The target is a bacterial DUF2780 domain-containing protein, and the sequence here may be just one domain of it. Its binding site is mostly helical, with exposed aliphatic side chains, a glycine-rich stretch and several polar groups.

Target: MSSFDIKEKTLDLIELLIKKLGINHQQAMGGAGLILQVAKDKLDGSDFSELAKHISGLDDILAAAPKSGGLMGSLGGLASGLGGGGDKIAMMTKLAGGFSKLDLGTDMIMKFFPVIETYFRKKGDDALDSVLNKITNKFG

Starting 66-residue minibinder: SLEERIASISEIIDSTVVIIRRVREIEPNAEGDDADVARDILEAFLELRIRYMRRRAEAERELRRQ

Modelled complex:
């Protein structure tokens, strides 16, 4: 029995979200997609690459994020024109609107983050833990 | 510094209020899916405002203790 077989039984990010939060596949894909799109926009390329190494099917997950057109786009544009804090406001507009389109309560935004963080922390990778610490320290 | 943190939080609160006001203007005339999205965004931002107001009060208390 190889250690590789043990890893195949470890839940991937989407499976973990479904199991922990009791949501369907589309909701898990779309919610994770939204959060990962925000991470991609906020992190430098090397930091995002560390996260990306541990996510199978990342392109599909990113593509599953609900589109930001219409109302979400208009509010996001307004938020980007604001002074200090505009980045956080634009991020929250995207997450709140997107989760709403997935039929997820906006309280689920706060529930996704701990599950996603735990997923990455369990990998035991020092470089990945360093990226997570930067995220937690910057946005905590 | 605590003073810089309080100022930064105040800017976030002000920006949150702008979004809340705009969404309240849009919501009565929004149709279909946009109405649900507007309502959910409003709820999220009201909660966000409460959270940051609480953080500011905590930082202000800490500043007074220094």
């Amino acid at each position: 029995m190889s250690s590789f077989d043990i890893k195949e039984k470890t839940l991937d990010l989407i499976e973990l979200l479904i199991k922990k939060l009791g949501i369907n596949h589309q909701q898990a894909m779309g919610g994770a997609g939204l959060i990962l799109q925000v991470a991609k926009d906020k992190l430098d390329g090397s930091d995002f690459s560390e996260l990306a190494k541990h996510i199978s099917g990342l392109d599909d997950i990113l593509a599953a994020a609900p589109k930001s057109g219409g109302l979400m786009g208009s509010l996001g544009g307004l938020a980007s024109g604001l002074g200090g804090g505009g980045d956080k406001i634009a991020m929250m507009t995207k997450l709140a609107g997107g989760f709403s389109k997935l039929d997820l309560g906006t309280d689920m935004i706060m529930k996704f983050f701990p599950v996603i963080e735990t997923y990455f922390r369990k990998k035991g990778d020092d470089a990945l833990d360093s990226v997570l610490n930067k995220i937690t320290n910057k946005f905590g | 510094s605590l003073e810089e943190r309080i100022a930064s939080i105040s800017e976030i609160i002000d920006s949150t209020v702008v979004i809340i006001r705009r969404v309240r203007e849009i919501e009565p005339n929004a149709e279909g899916d946009d109405a649900d999205v507007a309502r959910d965004i409003l709820e999220a931002f009201l909660e966000l405002r409460i959270r940051y107001m609480r953080r500011r009060a905590e930082a202000e208390r800490e500043l007074r203790r220094q």

Binder helix 1 lies along target Leu71, Leu75, Leu78, Leu82 and Ile89, while helix 2 covers Met92, Thr93, Ala96, Ser100 and Thr106. Below, residues numbered up to 66 are the binder's, and higher numbers are the target's. Each mutant is compared with the parent, meaning the best design so far. All structures and binding effects are computational estimates that experiments would have to confirm.

## Mutant 1: I12M/S15E

Ile12 grazes the target around Gly85, while Ser15 contacts Leu82 and Ile89 and hydrogen-bonds to the Gly84 backbone. The pair is predicted to be deleterious. Met12 settles against Gly85, Lys88 and Ile89, but Glu15 leaves Ile89 and bonds to the Gly83 backbone instead, and Glu11 loses Gly84. Glutamate may be too long for this close approach.

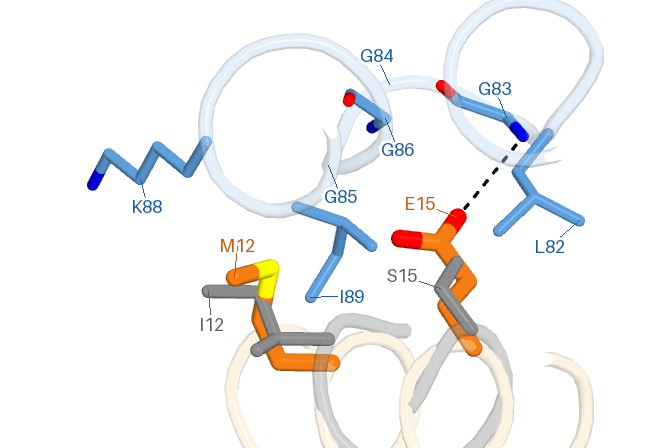
S15E/I12M near target Leu82, Gly85 and Ile89, with old side chains gray, new ones orange and target residues blue. These views use one predicted model apiece and draw its polar contacts as dashes; the discussion ignores those that don't recur across predictions.

## Mutant 2: V37T/D40S

Val37 rests on Leu71, and Asp40 hydrogen-bonds to Ser100. These edits are predicted to be neutral, so the parent stays. Thr37 touches Leu71 and Met72, and Ser40 keeps the Ser100 bond, suggesting that this bond needs no negative charge.

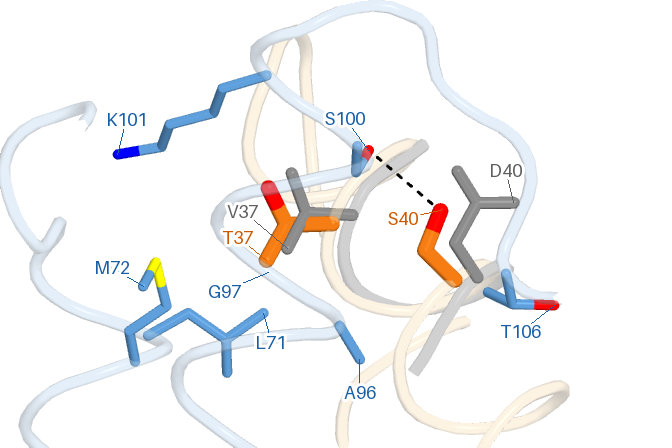
V37T/D40S with target Leu71, Met72 and Ser100.

## Mutant 3: R22Y/D34P/I41V

Arg22 lies across Leu75 and Leu78, Asp34 skims Leu71, and Ile41 sits against Leu75, Ala96 and Gly97. The mutant is far inferior by the score. It cannot be placed reliably on the target, so contacts offer no explanation, though shortening Ile41 could leave a central gap.

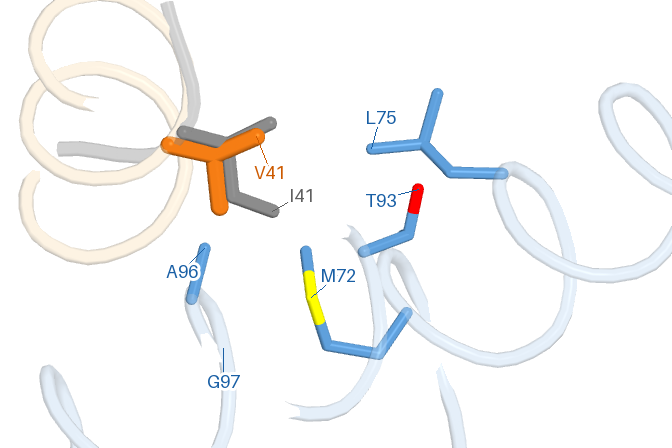
I41V among target Leu75, Ala96 and Gly97.

## Mutant 4: V18A/D34W

Val18 covers Leu78 and Leu82, whereas Asp34 hardly reaches Leu71. This combination is predicted to be strongly deleterious, and no dependable binding mode emerges. Alanine might uncover the leucines, or tryptophan might crowd the interface edge.

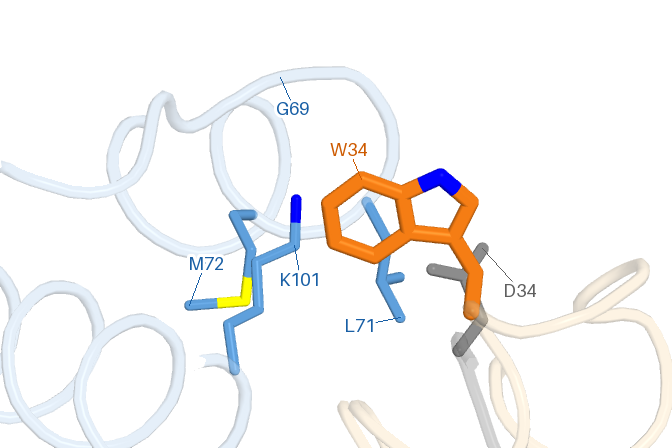
D34W beside target Leu71, Met72 and Lys101.

## Mutant 5: F45G/L48F/R55T

Phe45 spans Ile89, Met92 and Thr93, Leu48 meets Met92, and Arg55 brushes Gly140. By the score, the result is far inferior, with an uncertain placement. Glycine removes a side chain and tends to destabilize helices, making it a plausible but unisolated cause.

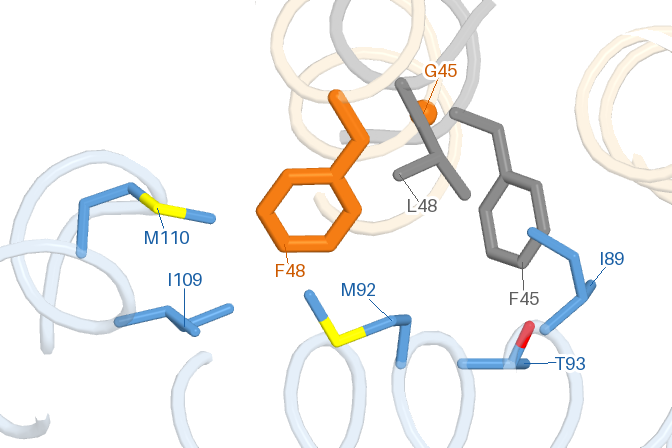
L48F/F45G facing target Ile89, Met92 and Thr93.

## Mutant 6: I12K/D33L/F45P

Ile12 touches the Gly85 region lightly, Asp33 has no persistent partner, and Phe45 covers Ile89, Met92 and Thr93. The edits are predicted to be strongly deleterious. No trustworthy complex results, perhaps because proline, lacking a backbone NH, disrupts helix 2.

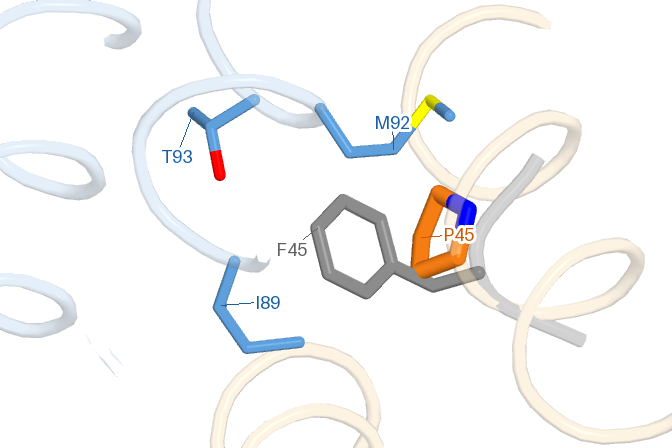
F45P laid onto the parent's pose, by target Ile89, Met92 and Thr93.

## Mutant 7: I12L/R22Q

Ile12 sits loosely by Gly85 and Lys88, and Arg22 leans on Leu75 and Leu78. The effect is predicted to be neutral, and neither edit is kept. Leu12 engages Gly85 and Lys88, while Ser15 loses Ile89. Gln22 retains both leucines, so the methylene groups at position 22 may matter more than the charge.

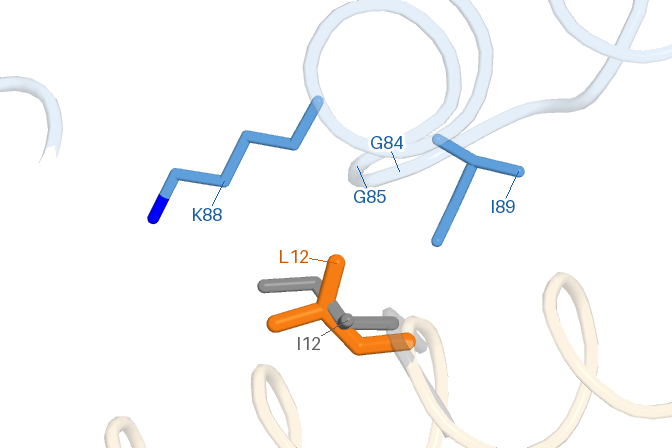
I12L near target Gly85, Lys88 and Ile89.

## Mutant 8: T16A/D36K

Thr16 has only marginal contact with Ile89, as does Asp36 with Ser100. This mutant is predicted to be beneficial and becomes the parent. Ala16 remains marginal, but Lys36 hydrogen-bonds to Ser100's side chain and backbone and forms a salt bridge with Asp103. Reversing the charge near that aspartate is the likeliest explanation, although the edits are not tested separately.

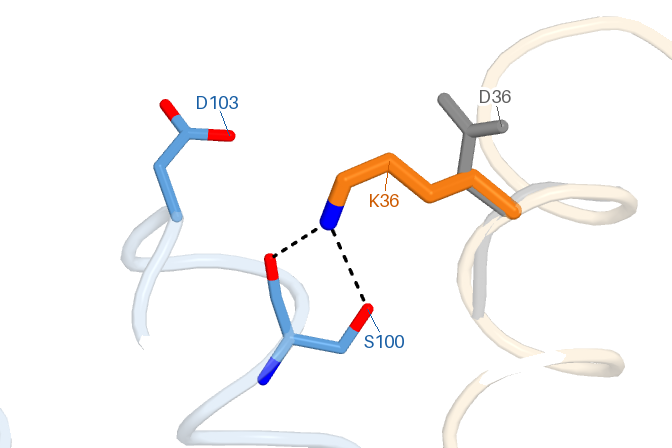
D36K with target Ser100 and Asp103.

## Mutant 9: K36T/F45W

Lys36 holds Ser100 and Asp103, while Phe45 lies on Ile89, Met92 and Thr93. Replacing both is far inferior by the score. Trp45 keeps the old neighbors and adds a hydrogen bond to Thr93, but Thr36 scarcely reaches Ser100. The lost lysine interactions probably hurt, and tryptophan's bulk may contribute.

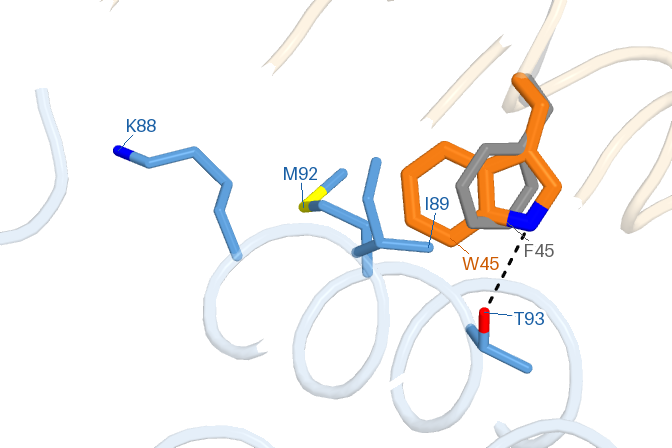
F45W against target Ile89, Met92 and Thr93.

## Mutant 10: S15A/V23T/F45N

Ser15 contacts Leu82 and Ile89, Val23 meets Leu75, and Phe45 covers Ile89, Met92 and Thr93. The trio is superior by the score and is carried forward. Ala15 keeps Ile89, Thr23 keeps Leu75, and Asn45 hydrogen-bonds to Thr93. Ile12, Ala16 and Ile41 gain packing on Gly85, Ile89 and Thr93 respectively, though Val37 and Ala44 lose some. Smaller side chains may let the helices settle closer around Ile89.

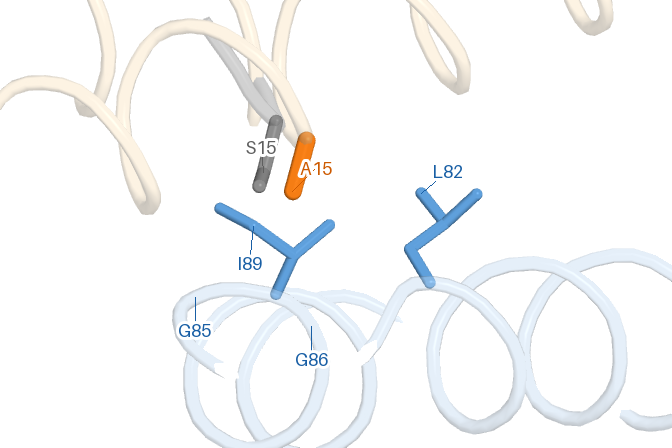
S15A near target Leu82, Gly85 and Ile89.

## Mutant 11: A44I/E47Y

Ala44 only skims Met92, Ala96 and Thr106, and Glu47 makes no lasting contact. The edits are predicted to be beneficial, giving a new parent. Ile44 now packs against those same residues, Tyr47 grazes Met110, and Glu11 gains a hydrogen bond to the Gly85 backbone. Filling the space over Ala96 plausibly helps, but Tyr47 may share the credit.

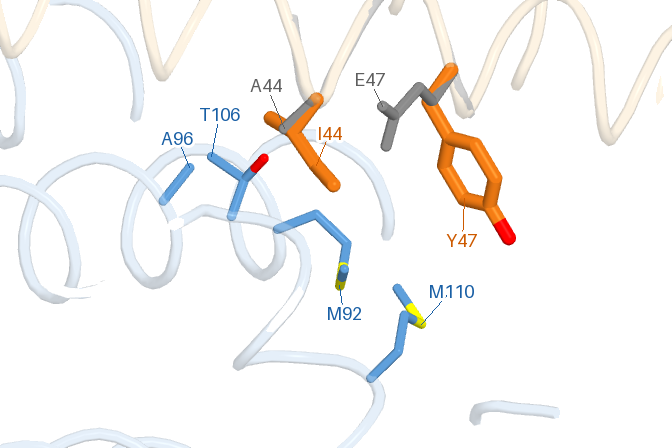
A44I/E47Y with target Met92, Ala96, Thr106 and Met110.

## Mutant 12: N45Q/R55H

Asn45 hydrogen-bonds to Thr93, and Arg55 now bonds to the Gly140 backbone. The mutant is inferior by the score. Gln45 keeps the Thr93 bond and adds one to the Ile89 backbone, yet His55 loses the target and Glu11 loses its Gly85 bond. Those peripheral losses may outweigh the local gain.

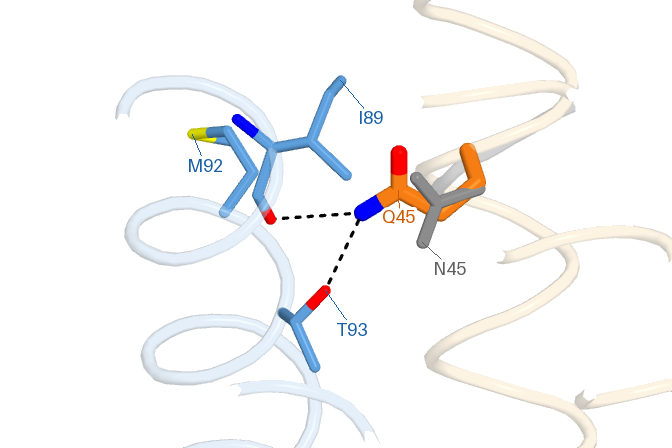
N45Q beside target Ile89, Met92 and Thr93.

## Mutant 13: A16K/T23M

Ala16 sits against Ile89 and Thr23 against Leu75. Enlarging both is predicted to be strongly deleterious. The binder's position becomes unreliable, so crowding at these closely packed spots is only a guess.

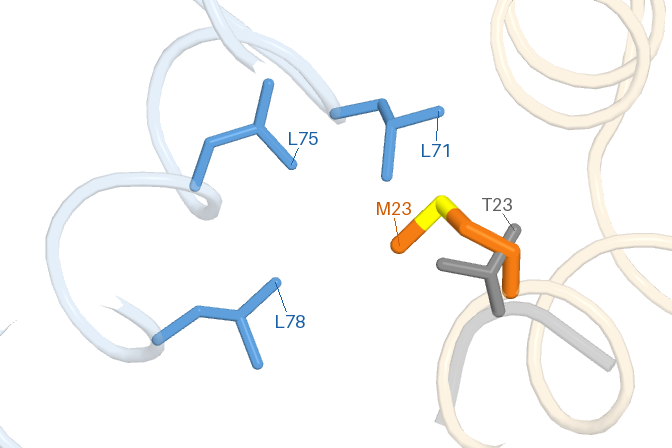
T23M among target Leu71, Leu75 and Leu78.

## Mutant 14: I44A/L48M

Ile44 contacts Met92, Ala96 and Thr106, and Leu48 contacts Ile89 and Met92. This pair is predicted to be neutral, leaving the parent unchanged. Ala44 keeps only Met92, while Met48 and Tyr52 gain packing on Lys88 and Ile41 regains Ala96. Either these gains compensate, or Ile44 matters less than its contacts suggest.

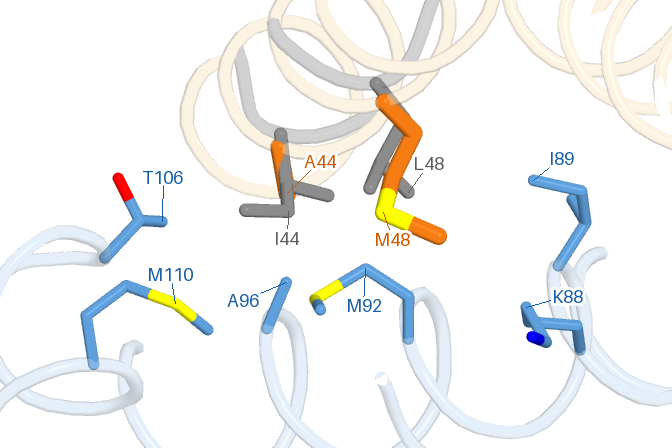
I44A/L48M with target Lys88, Met92, Ala96 and Thr106.

## Mutant 15: I26Y/K36H

Ile26 rests on Leu71, and Lys36 links Ser100 and Asp103. The change is predicted to be deleterious. Tyr26 keeps Leu71, but Arg22 and Thr23 come off Leu75. His36 still bonds to Ser100 but makes no salt bridge, as expected of a shorter, mostly uncharged residue. Either loss could be responsible.

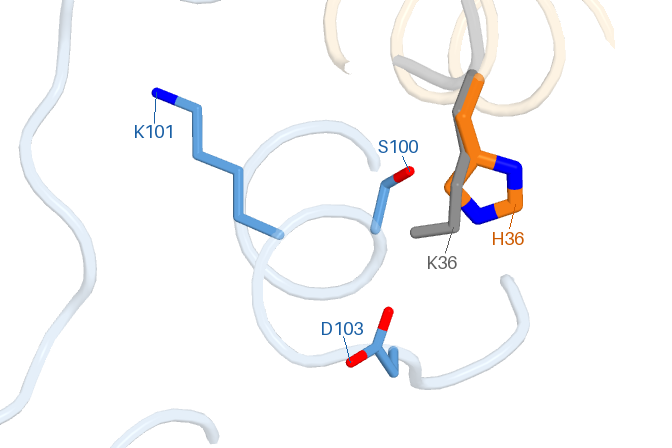
K36H near target Ser100, Lys101 and Asp103.

## Mutant 16: R22L/D40E/N45G

Arg22 covers Leu75 and Leu78, Asp40 bonds to Ser100 and touches Thr106, and Asn45 bonds to Thr93. By the score this mutant is far inferior, and its docking is uncertain. Glycine at 45 is again a suspect, though the other edits cannot be excluded.

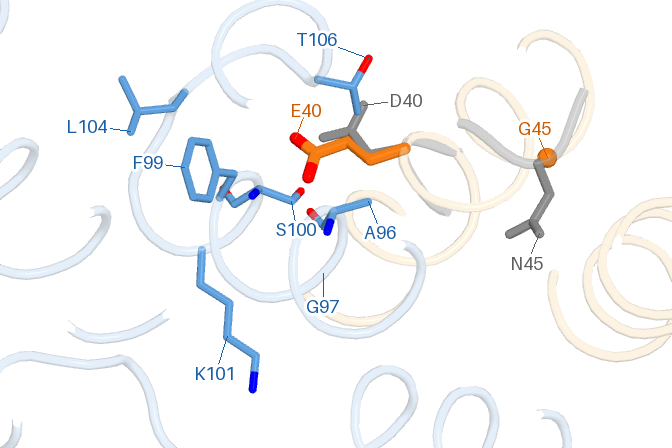
D40E/N45G laid onto the parent's pose, near target Ala96, Ser100 and Thr106.

## Mutant 17: E11I/R22K/L48I

Glu11 bonds to the Gly85 backbone, Arg22 lies on Leu75 and Leu78, and Leu48 on Ile89 and Met92. Together the edits are predicted to be deleterious. Lys22 and Ile48 keep those partners, but the Ile11 side chain cannot hydrogen-bond and merely brushes Gly85, which may explain the decline.

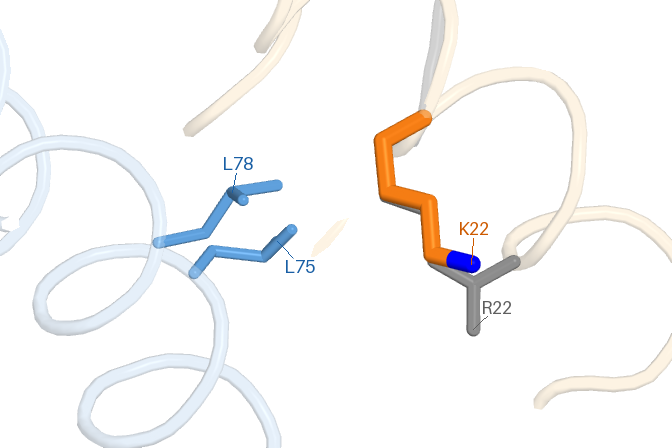
R22K over target Leu75 and Leu78.

## Mutant 18: A15L/V18I/R22Y

Ala15 touches Ile89, Val18 meets Leu78 and Leu82, and Arg22 spans Leu75 and Leu78. This set is far inferior by the score. Leu15 reaches Ala79, Leu82, Gly86 and Ile89, but Ile18 disengages, Tyr22 loses Leu78, and Ala16 and Ile19 lose Ile89. The added bulk probably props helix 1 away from the target.

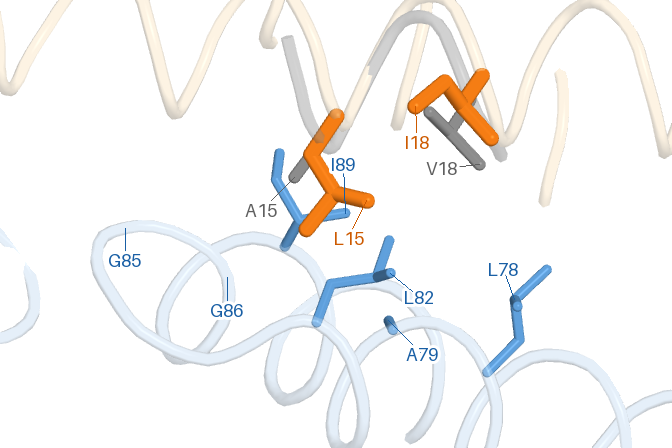
A15L/V18I with target Leu78, Ala79, Leu82 and Ile89.

## What the predictions favor

The best design is mutant 11, which carries S15A/T16A/V23T/D36K/A44I/F45N/E47Y. It is far superior to the start by the score, and its interface is confidently predicted.

Final sequence: SLEERIASISEIIDAAVVIIRRTREIEPNAEGDDAKVARDILEINLYLRIRYMRRRAEAERELRRQ

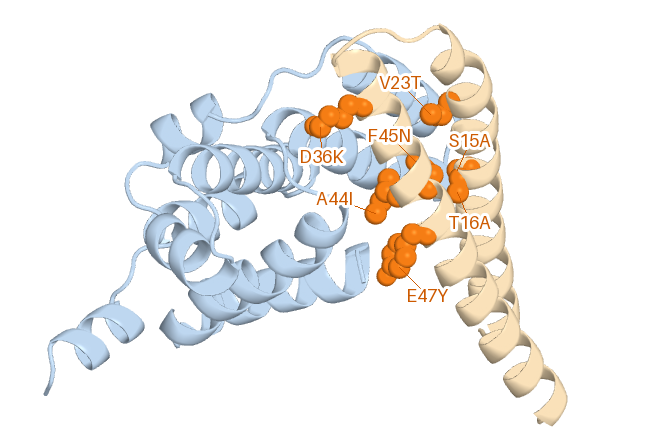
The final complex, with the target pale blue, the binder pale orange and side chains that differ from the start as orange spheres.

On helix 1, the predictions favor aliphatic surface from Val18, Ile19, Ile26 and the stem of Arg22 against the target's leucines. They favor small residues at 15 and 16 beside Ile89, a compact one at 23, and a hydrogen-bond acceptor at 11 for the Gly85 backbone.

On helix 2, they favor hydrophobic packing from positions 41, 44 and 48 along Leu75, Met92 and Ala96, with some latitude at 44 and 48. The preferred polar partners are lysine at 36 for Ser100 and Asp103, a short hydrogen-bonding residue at 40 for Ser100, asparagine at 45 for Thr93, and arginine at 55 for Gly140.

Since every mutant combines edits, these preferences are inferences. The predictions argue against glycine or proline at 45, bulky residues at 15, 16 and 23, tyrosine at 22, and giving up the polar contacts at 11, 36 and 55.